Interviewer: The target is a macroglobulin domain-containing protein from Chloroflexota: MDIFFTNPNDIPLPPNEVKIRALRAEPYPDKKRIRIYLEVTPFQKRPFGELVISDEDGIQVAIANIIEPMSNRIEVVLHIRKENPVGKYTLKATISFADEMEEGQRNAEKIVRPEFYTVDTMETSFEIVE

The starting minibinder is: MNYELLFRYFDEKSGILIELEKAGPDVYEVSVDNGKLHYVYVVNKKLAKILLKALIKAVKELN

Folding the sequences together gives this model.
């Protein structure tokens, strides 16, 4: 595979330079499914992503965890399970990376979890109408 | 959208729904849904198989 890039927008970036380029939410006509489009800058390391849909009272109704995607363009479908889904919603996207763990760290008696650090967040809103 | 439902398991006692969907080349959605919250893992094929098997086993152990 040729690793040289001719377009600056296609150059893979290190974790601290990764950004969310686009975040969109589009309700399906059935008023229950939400199509989410997430685009990030190309990346040298595969990130972790989190998508959270909250209703207008701040209650989380759908969550996606995106684990080390290969593509910087991601589509997810989430479902709203409320009896009456009509209303306003907030979609929050978070992109993060884990610190690398050395092999010796996993020989301890207790669980040592890698620390995650957030490199970008983005919010948008959408509405499900009658 | 090119989502393809590959597997569905509904546990009537707990009301938990587990689904596996293919969203694209090596992109899968494994979901756990209790009727109020829809929680999804977006993962590659290898991890999707592991998660699905573990989730189904866990839900069956509830009963």
């Amino acid at each position: 595979m040729d690793i040289f890039f001719t377009n600056p927008n296609d150059i893979p970036l290190p974790p601290n330079e990764v950004k969310i380029r686009a975040l969109r939410a589009e309700p399906y006509p059935d008023k229950k499914r939400i199509r989410i489009y997430l685009e990030v800058t190309p990346f040298q390391k595969r990130p972790f992503g989190e998508l959270v849909i909250s209703d207008e009272d701040g209650i989380q109704v759908a969550i996606a965890n995106i684990i080390e995607p290969m593509s910087n363009r991601i589509e997810v479908v989430l479902h709203i399970r409320k009896e009456n889904p009509v209303g306003k919603y907030t979609l929050k996207a978070t992109i993060s990376f884990a610190d690398e763990m050395e092999e010796g760290q996993r020989n301890a008696e207790k669980i040592v979890r890698p620390e995650f650090y957030t490199v970008d967040t983005m919010e948008t809103s959408f509405e499900i109408v009658e | 959208m090119n989502y393809e439902l590959l597997f569905r398991y509904f546990d009537e006692k707990s009301g938990i729904l587990i689904e596996l969907e293919k969203a694209g080349p090596d992109v899968y959605e494994v979901s756990v849904d209790n009727g109020k919250l829809h929680y999804v893992y977006v993962v590659n094929k290898k991890l999707a198989k592991i998660l699905l098997k573990a989730l189904i086993k866990a839900v069956k152990e509830l009963n």

Where do they meet?

Designer: The binder's fourth strand pairs with the target's Val61 to Ile67, and further contacts reach Glu75 to Arg81. Residues we mention from 60 upward are the target's, and lower ones the binder's unless specified. All structures and binding effects here are predictions, so experiments might disagree.

Interviewer: How does binding shift, if at all, with Lys36 to Asp and Tyr39 to Arg?

Designer: Loop residue Lys36 grazes Val61 and Arg81; Tyr39, on the pairing strand, contacts Ile63 and hydrogen-bonds to Asn65. Predicted binding shifts sharply upward, making this the working design. Arg39 keeps both interactions, and Tyr41 now meets Asn65. Asp36 may suit the positive Arg81 better, though neither mutation is isolated.

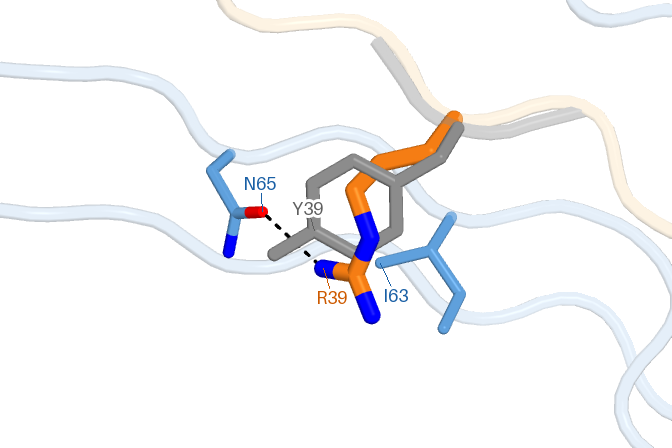
Tyr39 to Arg, with the old side chain gray, the new orange, and the target's Ile63 and Asn65 blue. The close-ups each come from a single predicted structure, whose polar contacts are dashed; a bond that most other predictions lack is treated as absent in the text.

Interviewer: How do Tyr3 to Trp and Leu37 to Phe affect recognition?

Designer: Both occupy loops: Tyr3 touches Val77 and hydrogen-bonds to its backbone, while Leu37 covers Val61, Ala62 and Ile63. Modelled recognition suffers. Phe37 adds Gln60, and Trp3 adds Val76 but loses the hydrogen bond, which may be the cost.

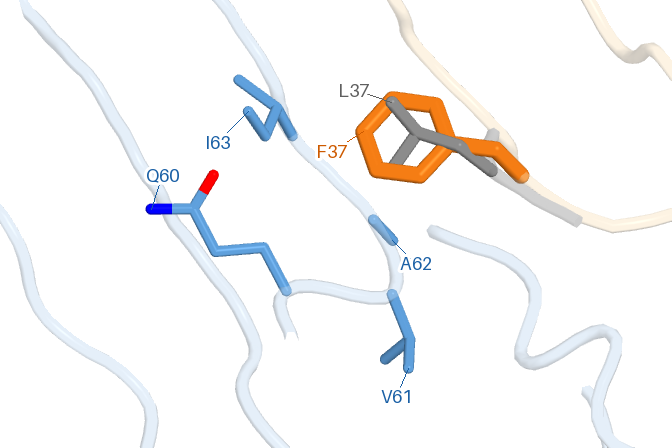
Leu37 to Phe, beside Gln60 through Ile63.

Interviewer: Would Leu37 to Val with Tyr41 to Ile make a stronger or weaker binder?

Designer: Leu37 covers that same patch, and strand residue Tyr41 rests on Asn65. Much weaker, by prediction. Val37 keeps its partners, but Ile41 moves to Ile67, and Arg39 and Tyr3 lose their hydrogen bonds. New polar contacts with His79 and Arg81 apparently cannot compensate.

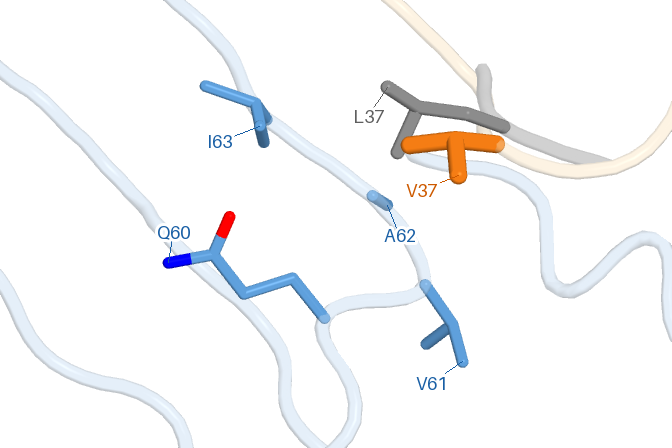
Leu37 to Val, beside Gln60 through Ile63.

Interviewer: What do Glu29 to Asp, Leu37 to Phe, His38 to Gln and Tyr41 to Phe do to affinity?

Designer: Glu29, on the third strand, skims Glu75 and Val76. His38, on the pairing strand, contacts Leu78 and His79; Leu37 and Tyr41 sit as before. Expected affinity drops steeply. Gln38 trades Leu78 for another hydrogen bond to His79, Phe37 adds Gln60, and Phe41 still meets Asn65. These modest changes don't explain so large a loss.

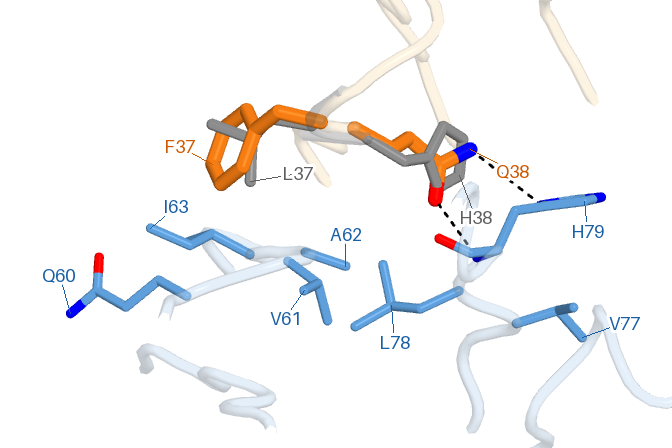
His38 to Gln and Leu37 to Phe, with Gln60 through Ile63, Leu78 and His79.

Interviewer: How does binding shift with Tyr3 to His, Gly35 to Ala, Leu37 to Tyr and Val42 to Pro?

Designer: Tyr3 holds Val77, Leu37 covers its patch, and loop residue Gly35 brushes Arg81. Val42 touches Ile66 and pairs with the backbone of Asn65 and Ile67. Computed binding shifts far downward, and the variant cannot be reliably placed. Proline lacks the amide hydrogen used in strand pairing, making it a plausible but unproven cause.

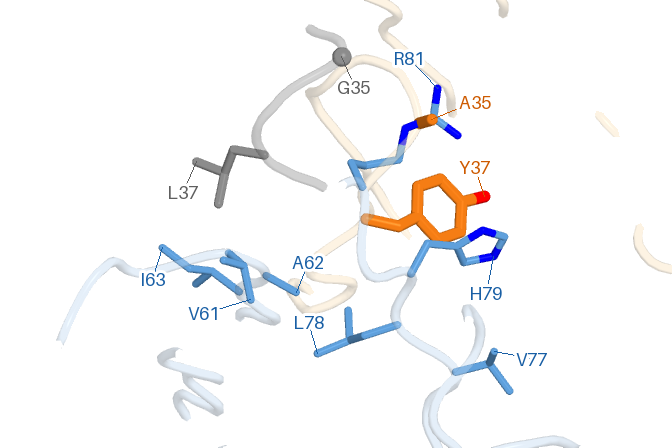
Leu37 to Tyr and Gly35 to Ala, overlaid on the earlier design's pose near Val61 through Ile63 and Arg81.

Interviewer: What is the effect of Met1 to Pro on recognition?

Designer: The terminal Met1 lies against Glu75. Predicted recognition improves, and Pro1 joins the working design. It touches the same residue, so contacts offer no explanation; perhaps proline stiffens the terminus.

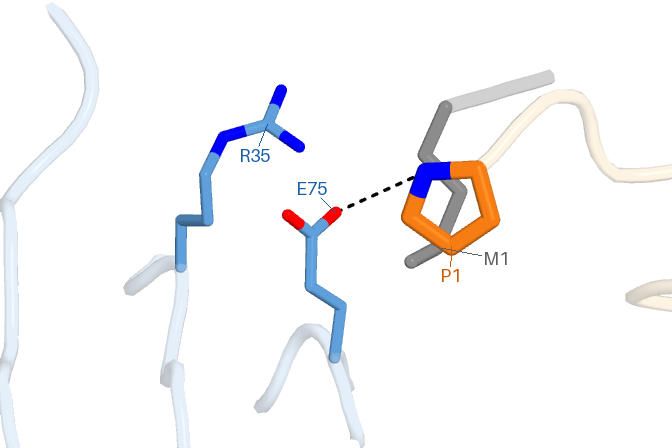
Met1 to Pro, with the target's Arg35 and Glu75.

Interviewer: Stronger or weaker with Leu37 to Ile?

Designer: Leu37 spans Val61 through Ile63. Neither; predicted binding is comparable, and leucine stays. Ile37 only skims Gln60 through Ala62, suggesting that snug packing here is dispensable.

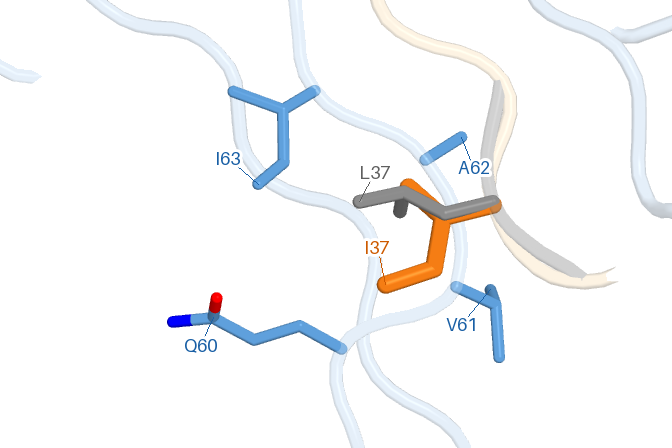
Leu37 to Ile, beside Gln60 through Ile63.

Interviewer: What do Asp36 to Lys and Ile56 to Val do to affinity?

Designer: Asp36 grazes Val61 and Arg81, while Ile56, in the helix, has no lasting target contact. They lower modelled affinity greatly, although contacts are unchanged. Lysine may repel Arg81, consistent with the first variant, but Val56 could also disturb the binder's fold.

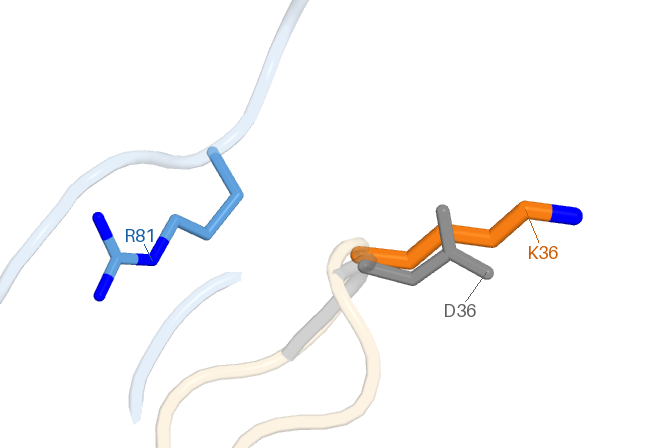
Asp36 to Lys, near Arg81.

Interviewer: Does binding shift with Glu29, Asp33 and Leu37 each to Ala, plus His38 to Tyr?

Designer: Asp33, on the third strand, forms a salt bridge with Arg81. Glu29 skims Glu75 and Val76, Leu37 covers its patch, and His38 pairs with Val61 and Ile63. It shifts downward in the prediction. The bridge and most packing at 37 disappear, and Tyr38 reaches Ala62 and Arg81 but drops hydrogen bonds to Val61 and His79. Several losses may contribute.

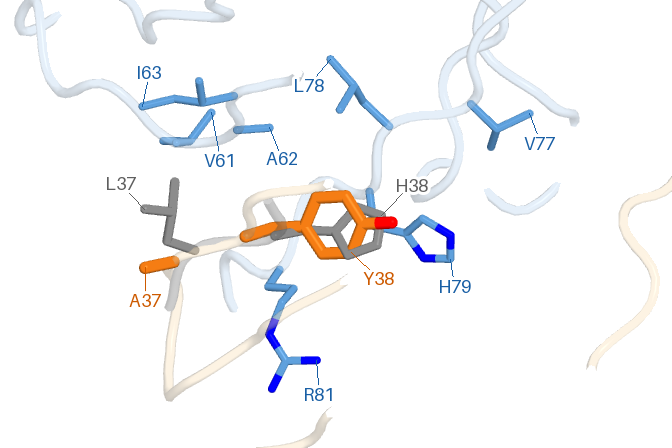
His38 to Tyr and Leu37 to Ala, with Val61 through Ile63, His79 and Arg81.

Interviewer: How does recognition respond to Arg39 to Phe?

Designer: Arg39 leans on Ile63 and hydrogen-bonds to Asn65. Computed recognition looks essentially the same, so arginine stays. Phe39 lies against both, suggesting that packing can substitute for the hydrogen bond and that the charge is unnecessary.

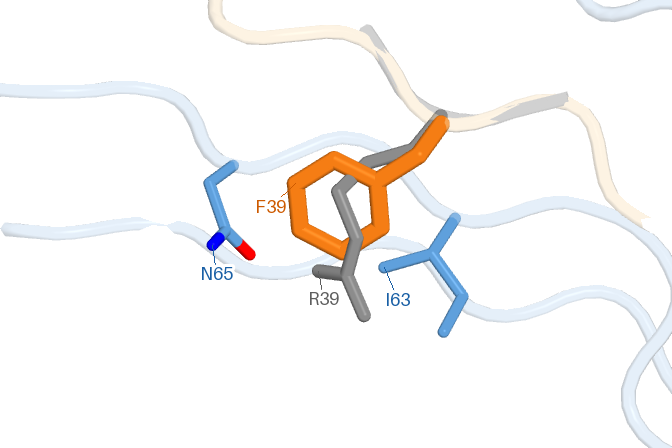
Arg39 to Phe, beside Ile63 and Asn65.

Interviewer: Would you call the variant with Asp36 to Glu and Val42 to Phe stronger or weaker?

Designer: Asp36 sits near Val61 and Arg81, and Val42 against Ile66. Weaker, as modelled. Glu36 keeps the charge and light contacts, while Phe42 keeps the pairing and adds Ile74 and Val76. Contacts don't explain the decline; either larger side chain might fit less comfortably.

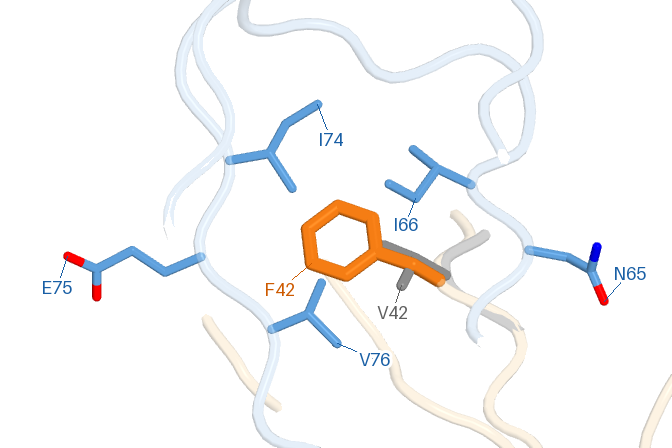
Val42 to Phe, with Ile66, Ile74 and Val76.

Interviewer: What happens to affinity with Lys13 to Asn, His38 to Gln, Val43 to Ala and Leu47 to Thr?

Designer: Loop residue Lys13 makes no stable target contact, and His38 touches Leu78 and His79. Strand residue Val43 and helix residue Leu47 both meet Ile67. Predicted affinity rises, and all four enter the working design. Gln38 hydrogen-bonds to both backbone and side chain of His79. Ala43 and Thr47 still touch Ile67, perhaps making room for Tyr41, which joins them. Gln38 also appeared in a poorer variant, so it cannot simply take the credit.

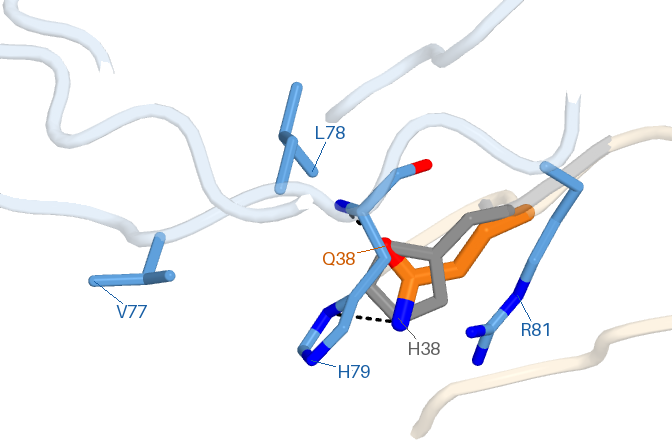
His38 to Gln, beside Val77 through His79 and Arg81.

Interviewer: How does binding shift with Tyr3 to Arg, Glu29 to Asp, Asp33 to Ala and Gln38 to Ser?

Designer: Tyr3 bonds to Val77, Glu29 skims Glu75 and Val76, Asp33 bridges to Arg81, and Gln38 holds His79. Expected binding shifts downward. The salt bridge goes, as do the hydrogen bonds to Val77 and the His79 side chain, probably outweighing a new one from Gly35 to Arg81.

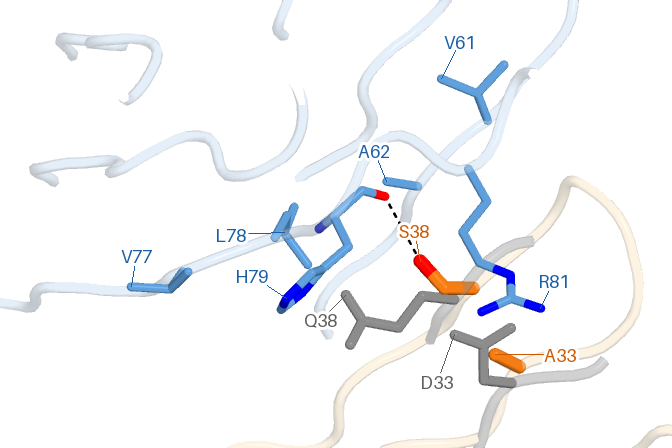
Gln38 to Ser and Asp33 to Ala, with His79 and Arg81.

Interviewer: What does Leu37 to Phe alone mean for recognition?

Designer: Leu37 still covers Val61 through Ile63. Predicted recognition is about the same, and leucine remains. Phe37 adds Gln60 without evident benefit. That points toward Trp3 in the earlier pair, though the surrounding design has changed.

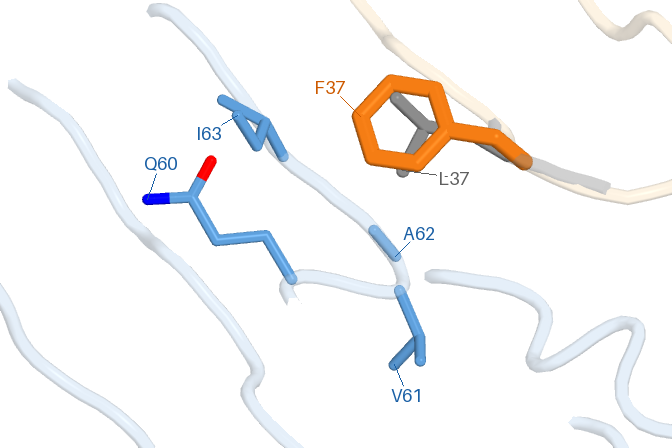
Leu37 to Phe, beside Gln60 through Ile63.

Interviewer: Is the binder stronger or weaker with Val40 to Met?

Designer: Val40 pairs with the backbone of Ile63 and Asn65 and touches Leu78. Weaker, the prediction says. Met40 keeps those and adds Ala64, but Tyr3 loses Val77. The longer side chain may push that neighbouring contact apart.

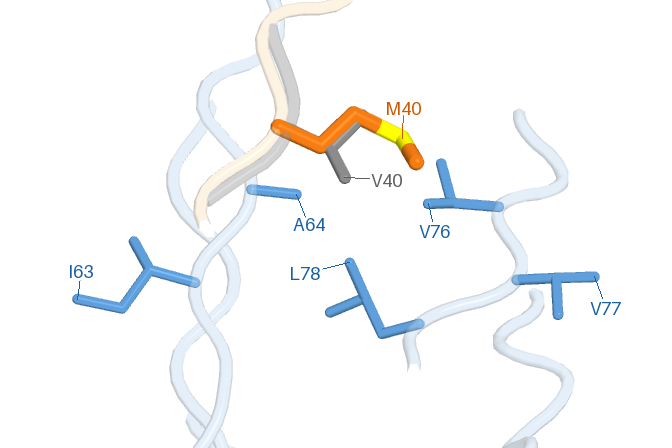
Val40 to Met, with Ala64, Val77 and Leu78.

Interviewer: What do Leu37 to Tyr, Gln38 to Ala, Tyr41 to Gln and Leu51 to Asn do to affinity?

Designer: Leu37 covers its patch, Gln38 holds Ile63 and His79, Tyr41 spans Asn65 and Ile67, and helix residue Leu51 brushes Ile67. They lower computed affinity sharply. Tyr37 and Asn51 keep their contacts, but Ala38 and Gln41 scarcely reach the target, and Arg39 loses its hydrogen bond. The pairing strand probably loosens.

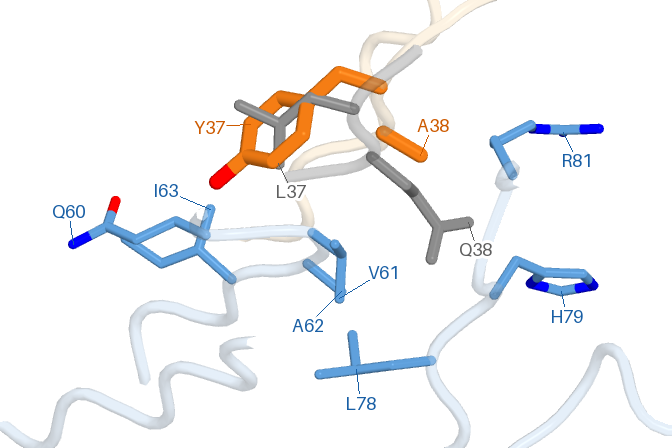
Leu37 to Tyr and Gln38 to Ala, with Val61 through Ile63 and His79.

Interviewer: Which design comes out best overall?

Designer: The one carrying Pro1, Asn13, Asp36, Gln38, Arg39, Ala43 and Thr47, predicted to bind far better than the start: PNYELLFRYFDENSGILIELEKAGPDVYEVSVDNGDLQRVYVANKKTAKILLKALIKAVKELN

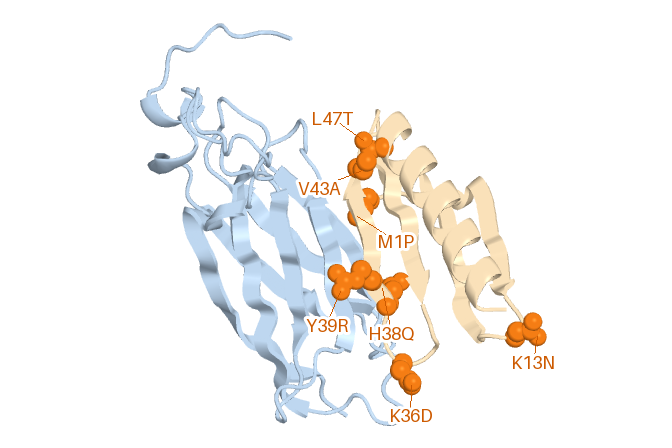
The final complex, target pale blue and binder pale orange, with side chains that differ from the start as orange spheres.

Interviewer: What does this target want from a binder?

Designer: The predictions favor a strand whose positions 38, 40 and 42 pair with the target's Ile63, Asn65 and Ile67. They favor compact valine at 40 and, judging from combined mutations, valine at 42, a hydrogen-bonding partner for His79 at 38, tyrosines at 3 and 41, and aspartates at 33 and 36 near Arg81. Proline helps at position 1. Position 37 accepts leucine, isoleucine or phenylalanine, and 39 accepts arginine or phenylalanine.

They argue against proline within the pairing strand, lysine at 36, extra bulk at 40 or 42, and stripping away the polar contacts to Val77, His79 and Arg81. Touching more of the target does not by itself improve predicted binding.